The target is the FDX-ACB domain of the phenylalanine--tRNA ligase beta subunit from Prochlorococcus marinus.

Target sequence: PTVPAMELDLAVIVSKECSCSDLIQAIRKAGKPLLEHVELIDRFEGGQLDPYSCSQAFRLRYRSKDRTLSEDKVNPIHEKVRQALVKQFSAELR

Starting antibody Fv, numbered sequentially along each chain: VH: QVQLQESGPGLVKPSQTLSLTCSFSGFSASAADFRVGWIRQPSGKGLEWLAHISFLDTKLYNPSLKSRLTISKDTSKNQVSLKITSVTAADTAVYFCARLKAFSAAFGSWGQGTLVTVSS VL: DIQMTQSTSSLSASVGDRVTITCRASQSIGSNLNWYQQKPGKAVKLLIYWASTLESGVPSRFSGSGSGTDYTLTISSLQQEDFATYFCQQGYSVSPTFGQGTKLEIK

In silico complex, binder last:
Amino acid sequence: PTVPAMELDLAVIVSKECSCSDLIQAIRKAGKPLLEHVELIDRFEGGQLDPYSCSQAFRLRYRSKDRTLSEDKVNPIHEKVRQALVKQFSAELR
Amino acid sequence: QVQLQESGPGLVKPSQTLSLTCSFSGFSASAADFRVGWIRQPSGKGLEWLAHISFLDTKLYNPSLKSRLTISKDTSKNQVSLKITSVTAADTAVYFCARLKAFSAAFGSWGQGTLVTVSS
Amino acid sequence: DIQMTQSTSSLSASVGDRVTITCRASQSIGSNLNWYQQKPGKAVKLLIYWASTLESGVPSRFSGSGSGTDYTLTISSLQQEDFATYFCQQGYSVSPTFGQGTKLEIK
Repeated sequence: PTVPAMELDLAVIVSKECSCSDLIQAIRKAGKPLLEHVELIDRFEGGQLDPYSCSQAFRLRYRSKDRTLSEDKVNPIHEKVRQALVKQFSAELR
Repeated sequence: QVQLQESGPGLVKPSQTLSLTCSFSGFSASAADFRVGWIRQPSGKGLEWLAHISFLDTKLYNPSLKSRLTISKDTSKNQVSLKITSVTAADTAVYFCARLKAFSAAFGSWGQGTLVTVSS
Repeated sequence: DIQMTQSTSSLSASVGDRVTITCRASQSIGSNLNWYQQKPGKAVKLLIYWASTLESGVPSRFSGSGSGTDYTLTISSLQQEDFATYFCQQGYSVSPTFGQGTKLEIK
């Protein structure tokens, strides 16, 4: 495909017990049909975070097979992804 | 509405095992932010954290008491239990269970407490 | 193990007074300091977390400040229902510890 992708970043604070793979699985499920790729780009603990939490940041790549995406097509799906993490992992959005 | 309630034996003889149960409602032991713990207070004295347990069964114990403590949970009953072995008079206290707030290490909701006396 | 010290064990004040309670940590705790109120026969109540954030439902006359090792709880205009014992607690380490308490007596 030659259609350009749109990349958006997403950062959450979750329990240290939440694995990156569980978060990615939830992101992929909620990001259908436009989400083609998600990867962890940063993880940290400490600082102003309580001792039981960590921050995880992800890069999400959205693409349509046959048309150029606009923000008004992607933003609702991206918000659905954000809310899935809040609901499933009690995540704090950043 | 979040509520926690402790139950315990009231009176325990020295050298025996003290068993406590925390029953709670208004939140679930299967929630990803679940963390409940135990704090005690001897009469006229301060508060001492004992242990807490998370939804994935990660257990943390007060290091000075760790060899005598066991925390567990029953997710289906929304209960958390604490056992303290080999009790002495020093274990006489009011025992509280409490829920930790998500994303802070603060105890946001507490039970009313249950008095346990260790006496021969 | 992080020790929390409340240097004043008891203090007396009148309704309407401004009251300050102090708490000192044995090391810097990154503002992860919480304040609690305990009345006899009642469940302990969280007042402030992260040094200065007021818990939902707590009256605005309560405030917290401080950083590093030194923290304060302030009641700007003392009310009759504020008679209680107040505890600080560090949440910086995985093993929470509490100060010994400050009993506030109302004249």

All structures and outcomes come from computational assessment of the interface, not from experiment.

## Candidate 1

L:G91A adds a methyl group in CDR-L3, where the glycine only grazes target P51 (H: and L: mark the antibody's heavy and light chains; target residues have no prefix). The candidate scores far below the starting design and cannot be placed reliably on the target. The loop may need glycine's small size or backbone freedom.

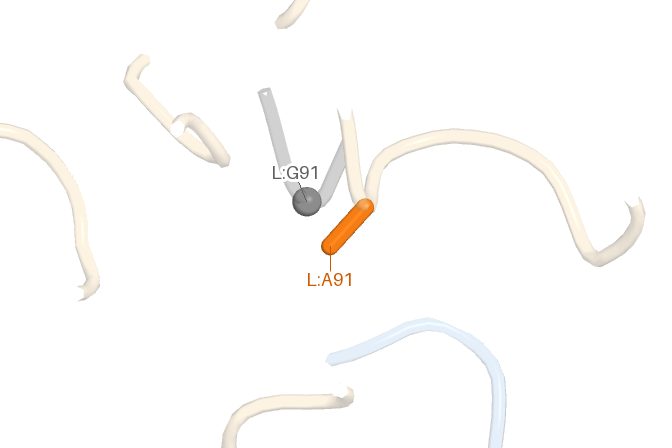
Close-up of L:G91A, with the old side chain in gray and the new in orange; target residues, blue elsewhere, are too distant to be drawn. The close-ups each come from a single predicted structure, whose polar contacts are dashed; the text goes by what most predictions agree on, which may be fewer bonds.

## Candidate 2

L:N32F+L:G91Y puts aromatic rings at two positions that skim P51, with L:N32 also near D50. The pair is computed to be strongly unfavorable relative to the start. No dependable binding mode emerges, which again suggests little room at L:G91, although either substitution could be responsible.

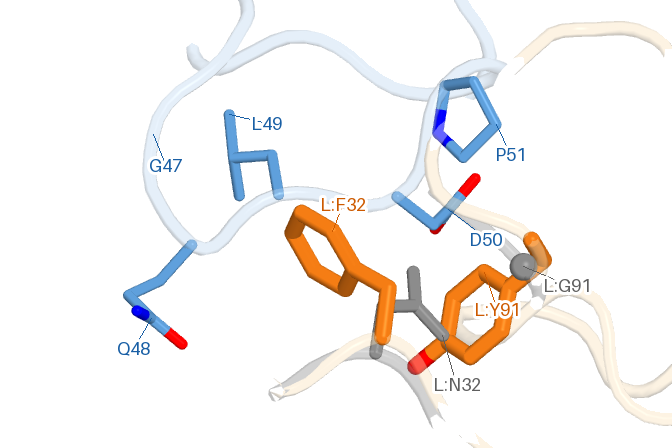
L:N32F+L:G91Y laid onto the earlier pose, beside target G47 through P51.

## Candidate 3

H:L56K replaces a CDR-H2 leucine that rests against E17. It comes out far ahead in the prediction and becomes the running best. The lysine still lies against E17, while adding a backbone hydrogen bond to it and a salt bridge with D22. A long, positively charged side chain probably suits this acidic patch because it offers both packing and charge pairing.

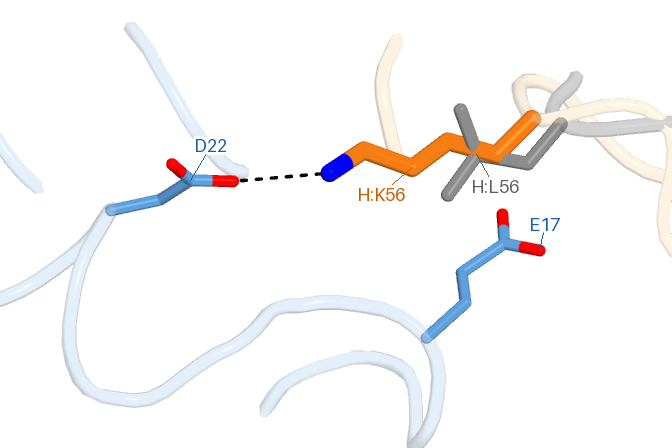
H:L56K with target E17 and D22.

## Candidate 4

H:L60M+L:S93M changes a CDR-H2 leucine packed against Y52 and a CDR-L3 serine at the fringe of P51 and Y52. The combination scores below the running best. H:M60 makes no stable contact, and L:M93 stays peripheral. Lost packing around Y52 is a plausible cause, though the two substitutions are not separated.

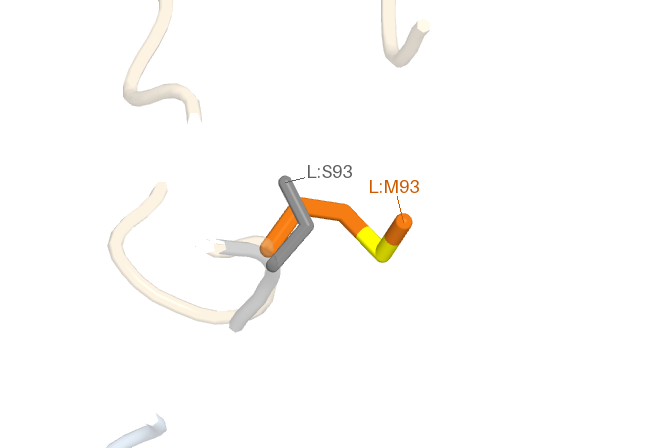
L:S93M, with no target residue near enough to be drawn.

## Candidate 5

H:L60I exchanges the same leucine beside Y52 for its isomer. The change is predicted to be tolerated, with no clear gain, and is not carried forward. Isoleucine keeps the Y52 contact, suggesting that either branched side chain can serve. The backbone hydrogen bond from H:K56 to E17 disappears at little apparent cost.

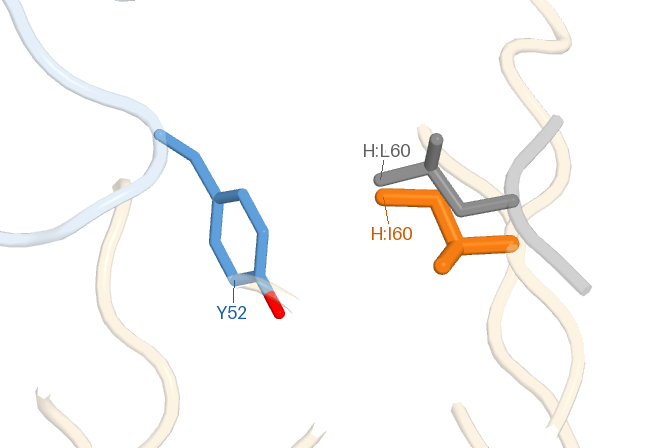
H:L60I with target Y52.

## Candidate 6

H:K56N shortens and neutralizes the lysine that engages E17 and D22. It is predicted to be severely damaging. The complex has no trustworthy geometry to inspect, but asparagine presumably lacks the reach and charge to pair with D22.

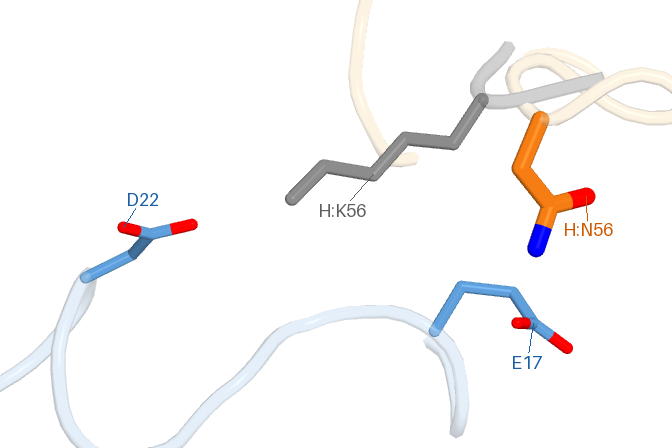
H:K56N with target E17 and D22.

## Candidate 7

H:L100I+L:V94E alters two residues lying against Y52, one in CDR-H3 and one in CDR-L3; the valine also hydrogen-bonds to Y52 through its backbone. The pair is computed to be favorable and joins H:L56K in the running best.

L:E94 preserves both Y52 interactions and adds a salt bridge with K16. H:I100 now only brushes Y52, and H:F103 loses a contact with V14. The new charge pair is the likeliest source of the gain, but neither substitution is tested alone.

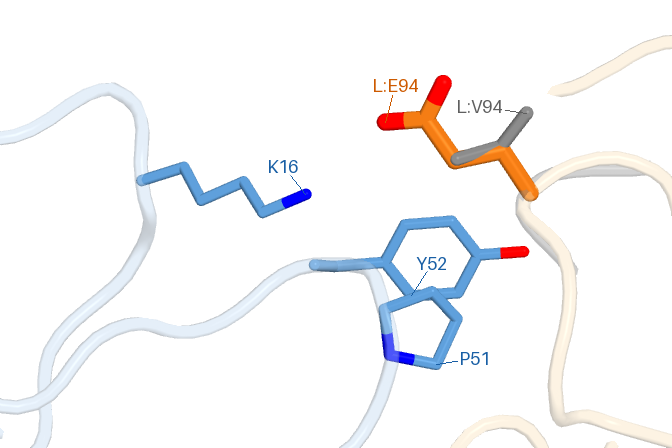
L:V94E with target K16, P51 and Y52.

## Candidate 8

H:H52A+H:I100V removes a CDR-H2 histidine that packs against and hydrogen-bonds to Y52, and trims the isoleucine at that tyrosine's edge. The candidate scores about level with the running best and is not kept. H:A52 has no persistent contact and L:E94 loses its backbone bond to Y52, while H:V100 settles against the tyrosine. That packing may offset the losses.

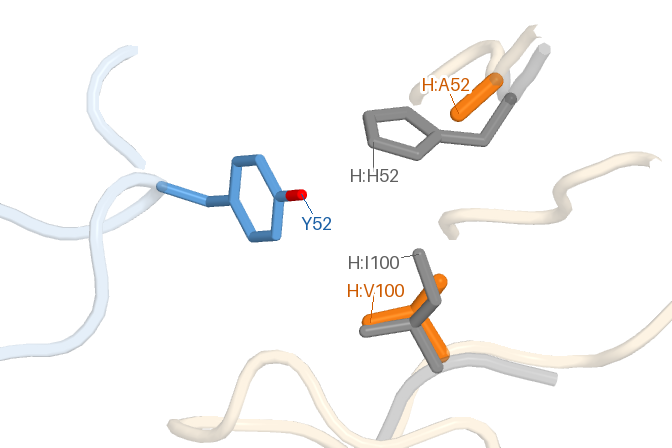
H:H52A+H:I100V with target Y52.

## Candidate 9

H:K56L+H:T58I places hydrophobic residues in CDR-H2, where the lysine engages E17 and D22 and the threonine hydrogen-bonds to E17. It comes out far behind in the prediction, and its placement on the target is uncertain. Leucine already scores far below lysine in the comparison for candidate 3, so any added cost of losing the threonine hydroxyl is unresolved.

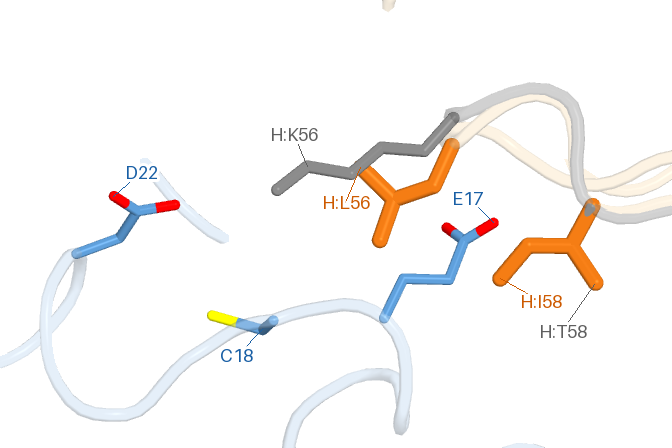
H:K56L+H:T58I laid onto the earlier pose, with target E17, C18 and D22.

## Candidate 10

H:D33Q+L:E94I changes a CDR-H1 aspartate resting on S90 and the glutamate that contacts K16 and Y52. Together they are expected to hurt greatly. H:Q33 still meets S90 and L:I94 retains the Y52 interactions, but the K16 salt bridge is gone, which probably contributes.

Other contacts shift too. H:R35 pairs with E17 and H:F55 meets S15, while H:K56 loses its backbone bond to E17 and H:L60 leaves Y52.

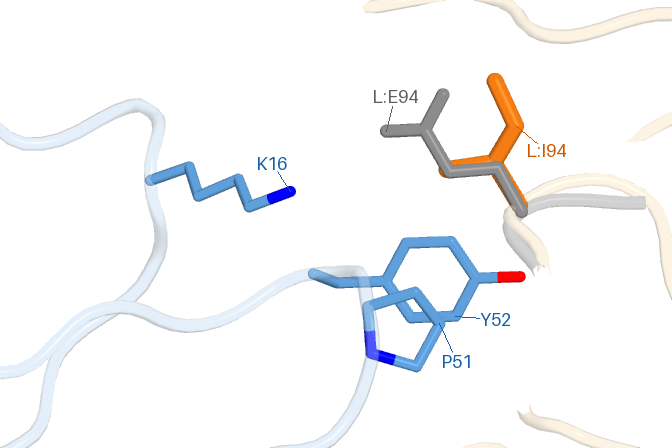
L:E94I with target K16, P51 and Y52.

## Candidate 11

H:D33Y+H:F103L enlarges the residue beside S90 and shrinks the CDR-H3 phenylalanine lying against I13 and E92. This candidate scores far below the running best and yields no reliable arrangement of the complex. Crowding near S90 or loss of the broad aromatic surface could each account for it.

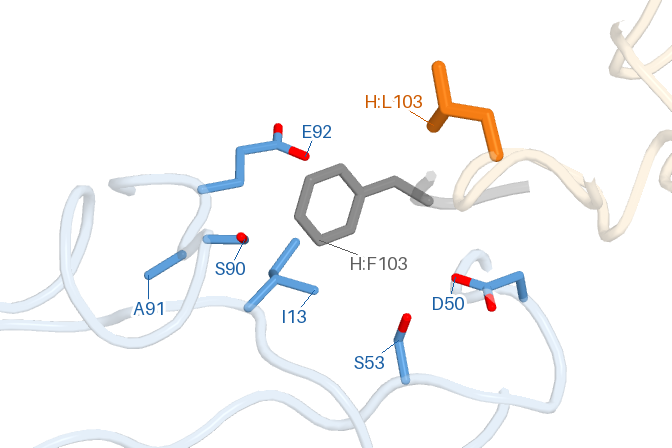
H:F103L laid onto the earlier pose, with target residues including I13, S90 and E92.

## Candidate 12

L:P96F replaces a CDR-L3 proline in marginal contact with Y52. The substitution is computed to be highly unfavorable. Phenylalanine does pack against Y52, but H:A105 loses its own contact there and the salt bridge between L:E94 and K16 breaks. The larger ring, or the loss of proline's rigidity, seems to disturb more useful neighboring interactions.

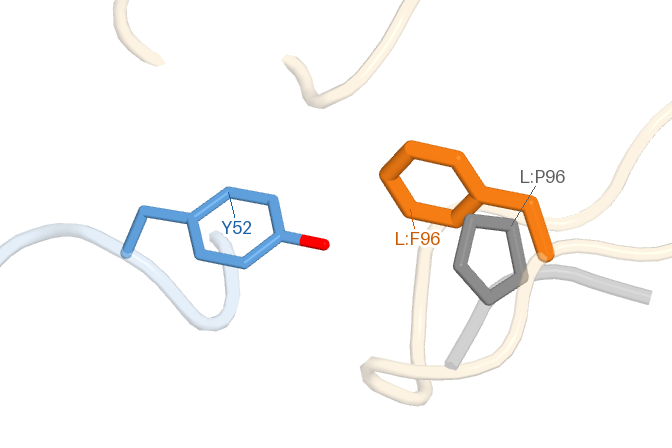
L:P96F with target Y52.

## Candidate 13

H:R35E reverses the charge of a CDR-H1 arginine that flanks Y52. It is predicted to be very damaging. The antibody adopts a different pose, in which H:E35 hydrogen-bonds to S19 and S21. Repulsion from E17, which the arginine reaches in some variants, may disfavor the original arrangement.

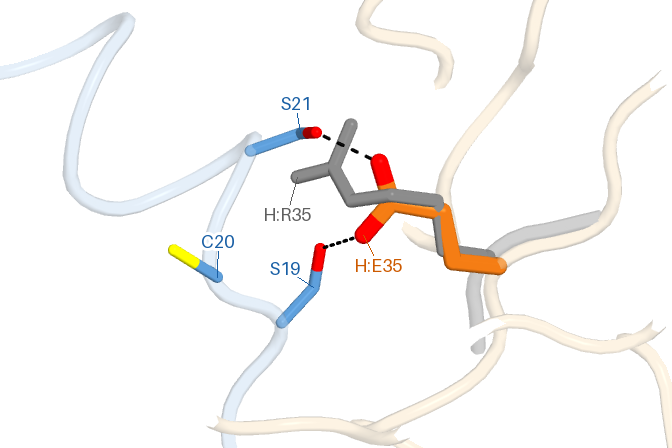
H:R35E with target S19, C20 and S21, the old binder laid onto the new pose.

## Candidate 14

H:K56H puts an imidazole in place of the lysine contacting E17 and D22. It comes out behind the running best in the prediction. Histidine retains packing against E17 but makes neither the backbone bond nor the D22 salt bridge, probably being too short and mostly uncharged. A new salt bridge between H:R35 and E17 apparently does not compensate.

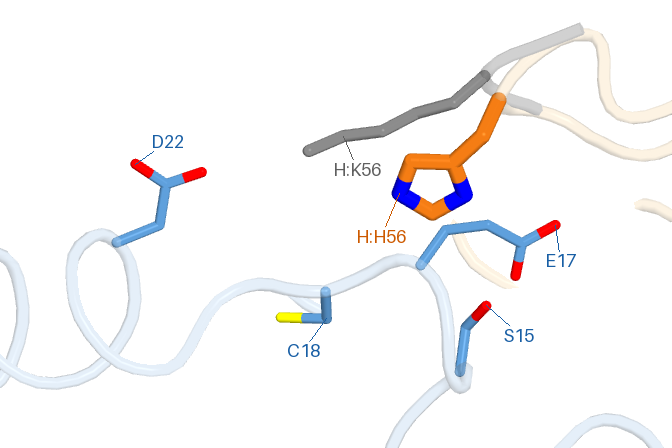
H:K56H with target S15, E17, C18 and D22.

## Candidate 15

H:S54Y+L:S93V replaces a CDR-H2 serine hydrogen-bonded to E17 and the serine bordering P51 and Y52. The result scores far below the running best. H:Y54 lies against E17 and Y52 without the serine's hydrogen bond, and H:H52 loses its bond to Y52. Since L:V93 remains peripheral, the trade of polar bonds for bulk in the heavy chain is the likelier cause.

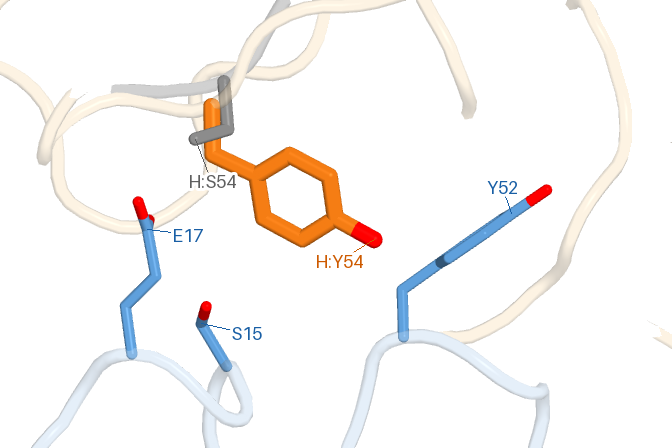
H:S54Y with target S15, E17 and Y52.

## Candidate 16

H:R35V+H:F103N changes the arginine beside Y52 and the phenylalanine against I13 and E92. The pair is expected to hurt and is not adopted. H:V35 keeps the Y52 contact, whereas H:N103 leaves I13 and E92 to hydrogen-bond with the S90 backbone.

H:A32 moves from F89 to C18 and forms a backbone bond to S15, H:D33 swaps packing for a hydrogen bond at S90, and H:K56 loses D22. The added hydrogen bonds appear not to repay the lost packing and salt bridge.

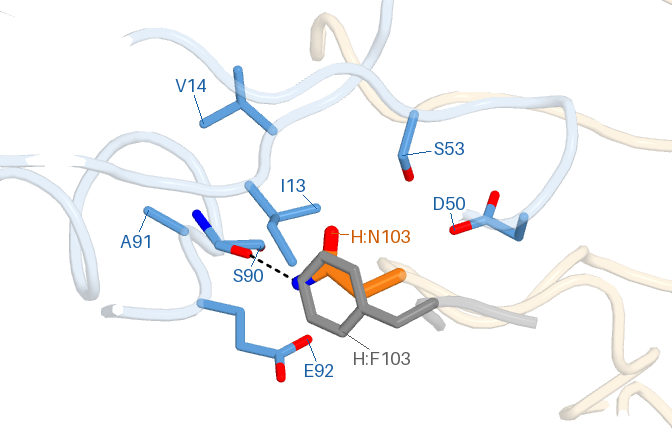
H:F103N with target residues including I13, S90 and E92.

## Overall best design

Candidate 7, which carries H:L56K+H:L100I+L:V94E, is the overall best and scores far above the start. Its interface is predicted with moderate confidence.

Final sequence: VH: QVQLQESGPGLVKPSQTLSLTCSFSGFSASAADFRVGWIRQPSGKGLEWLAHISFKDTKLYNPSLKSRLTISKDTSKNQVSLKITSVTAADTAVYFCARIKAFSAAFGSWGQGTLVTVSS VL: DIQMTQSTSSLSASVGDRVTITCRASQSIGSNLNWYQQKPGKAVKLLIYWASTLESGVPSRFSGSGSGTDYTLTISSLQQEDFATYFCQQGYSESPTFGQGTKLEIK

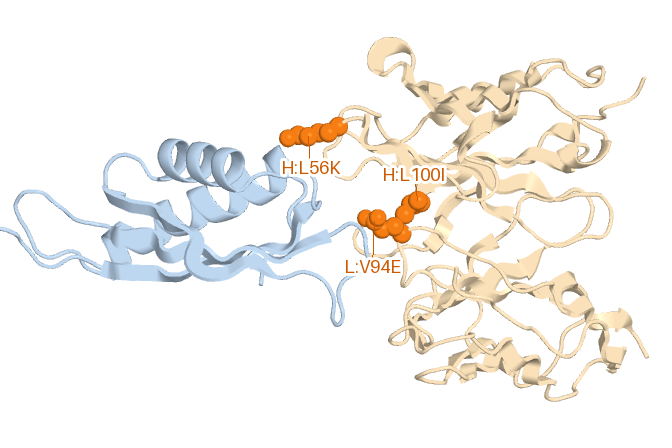
The whole final complex, with the target pale blue, the binder pale orange and side chains that differ from the start as orange spheres.

## What the predictions favor

The predictions favor complementary charges around K16, E17 and D22. The clearest case is H:K56, where lysine scores above leucine, asparagine and histidine. L:E94 opposite K16 also appears useful, on less direct evidence. The small hydroxyl side chains of H:S54 and H:T58 supply hydrogen bonds to E17.

Y52 is the center of the modelled packing, surrounded by H:R35, H:H52, H:L60, H:A105 and L:E94. Some variation is tolerated here, namely H:L60I or the pair H:H52A+H:I100V. Aromatic H:F103 covers I13 and E92, H:A32 and H:D33 meet F89 and S90, and L:W50 rests on L49 and D50.

The predictions argue against enlarging L:G91, placing a bulky ring at L:P96 or making H:R35 acidic. Paired substitutions also suggest avoiding bulky or hydrophobic replacements for the E17 hydrogen-bond partners and smaller side chains at H:F103. Extra contacts are not expected to help when they displace the salt bridges to K16 or D22.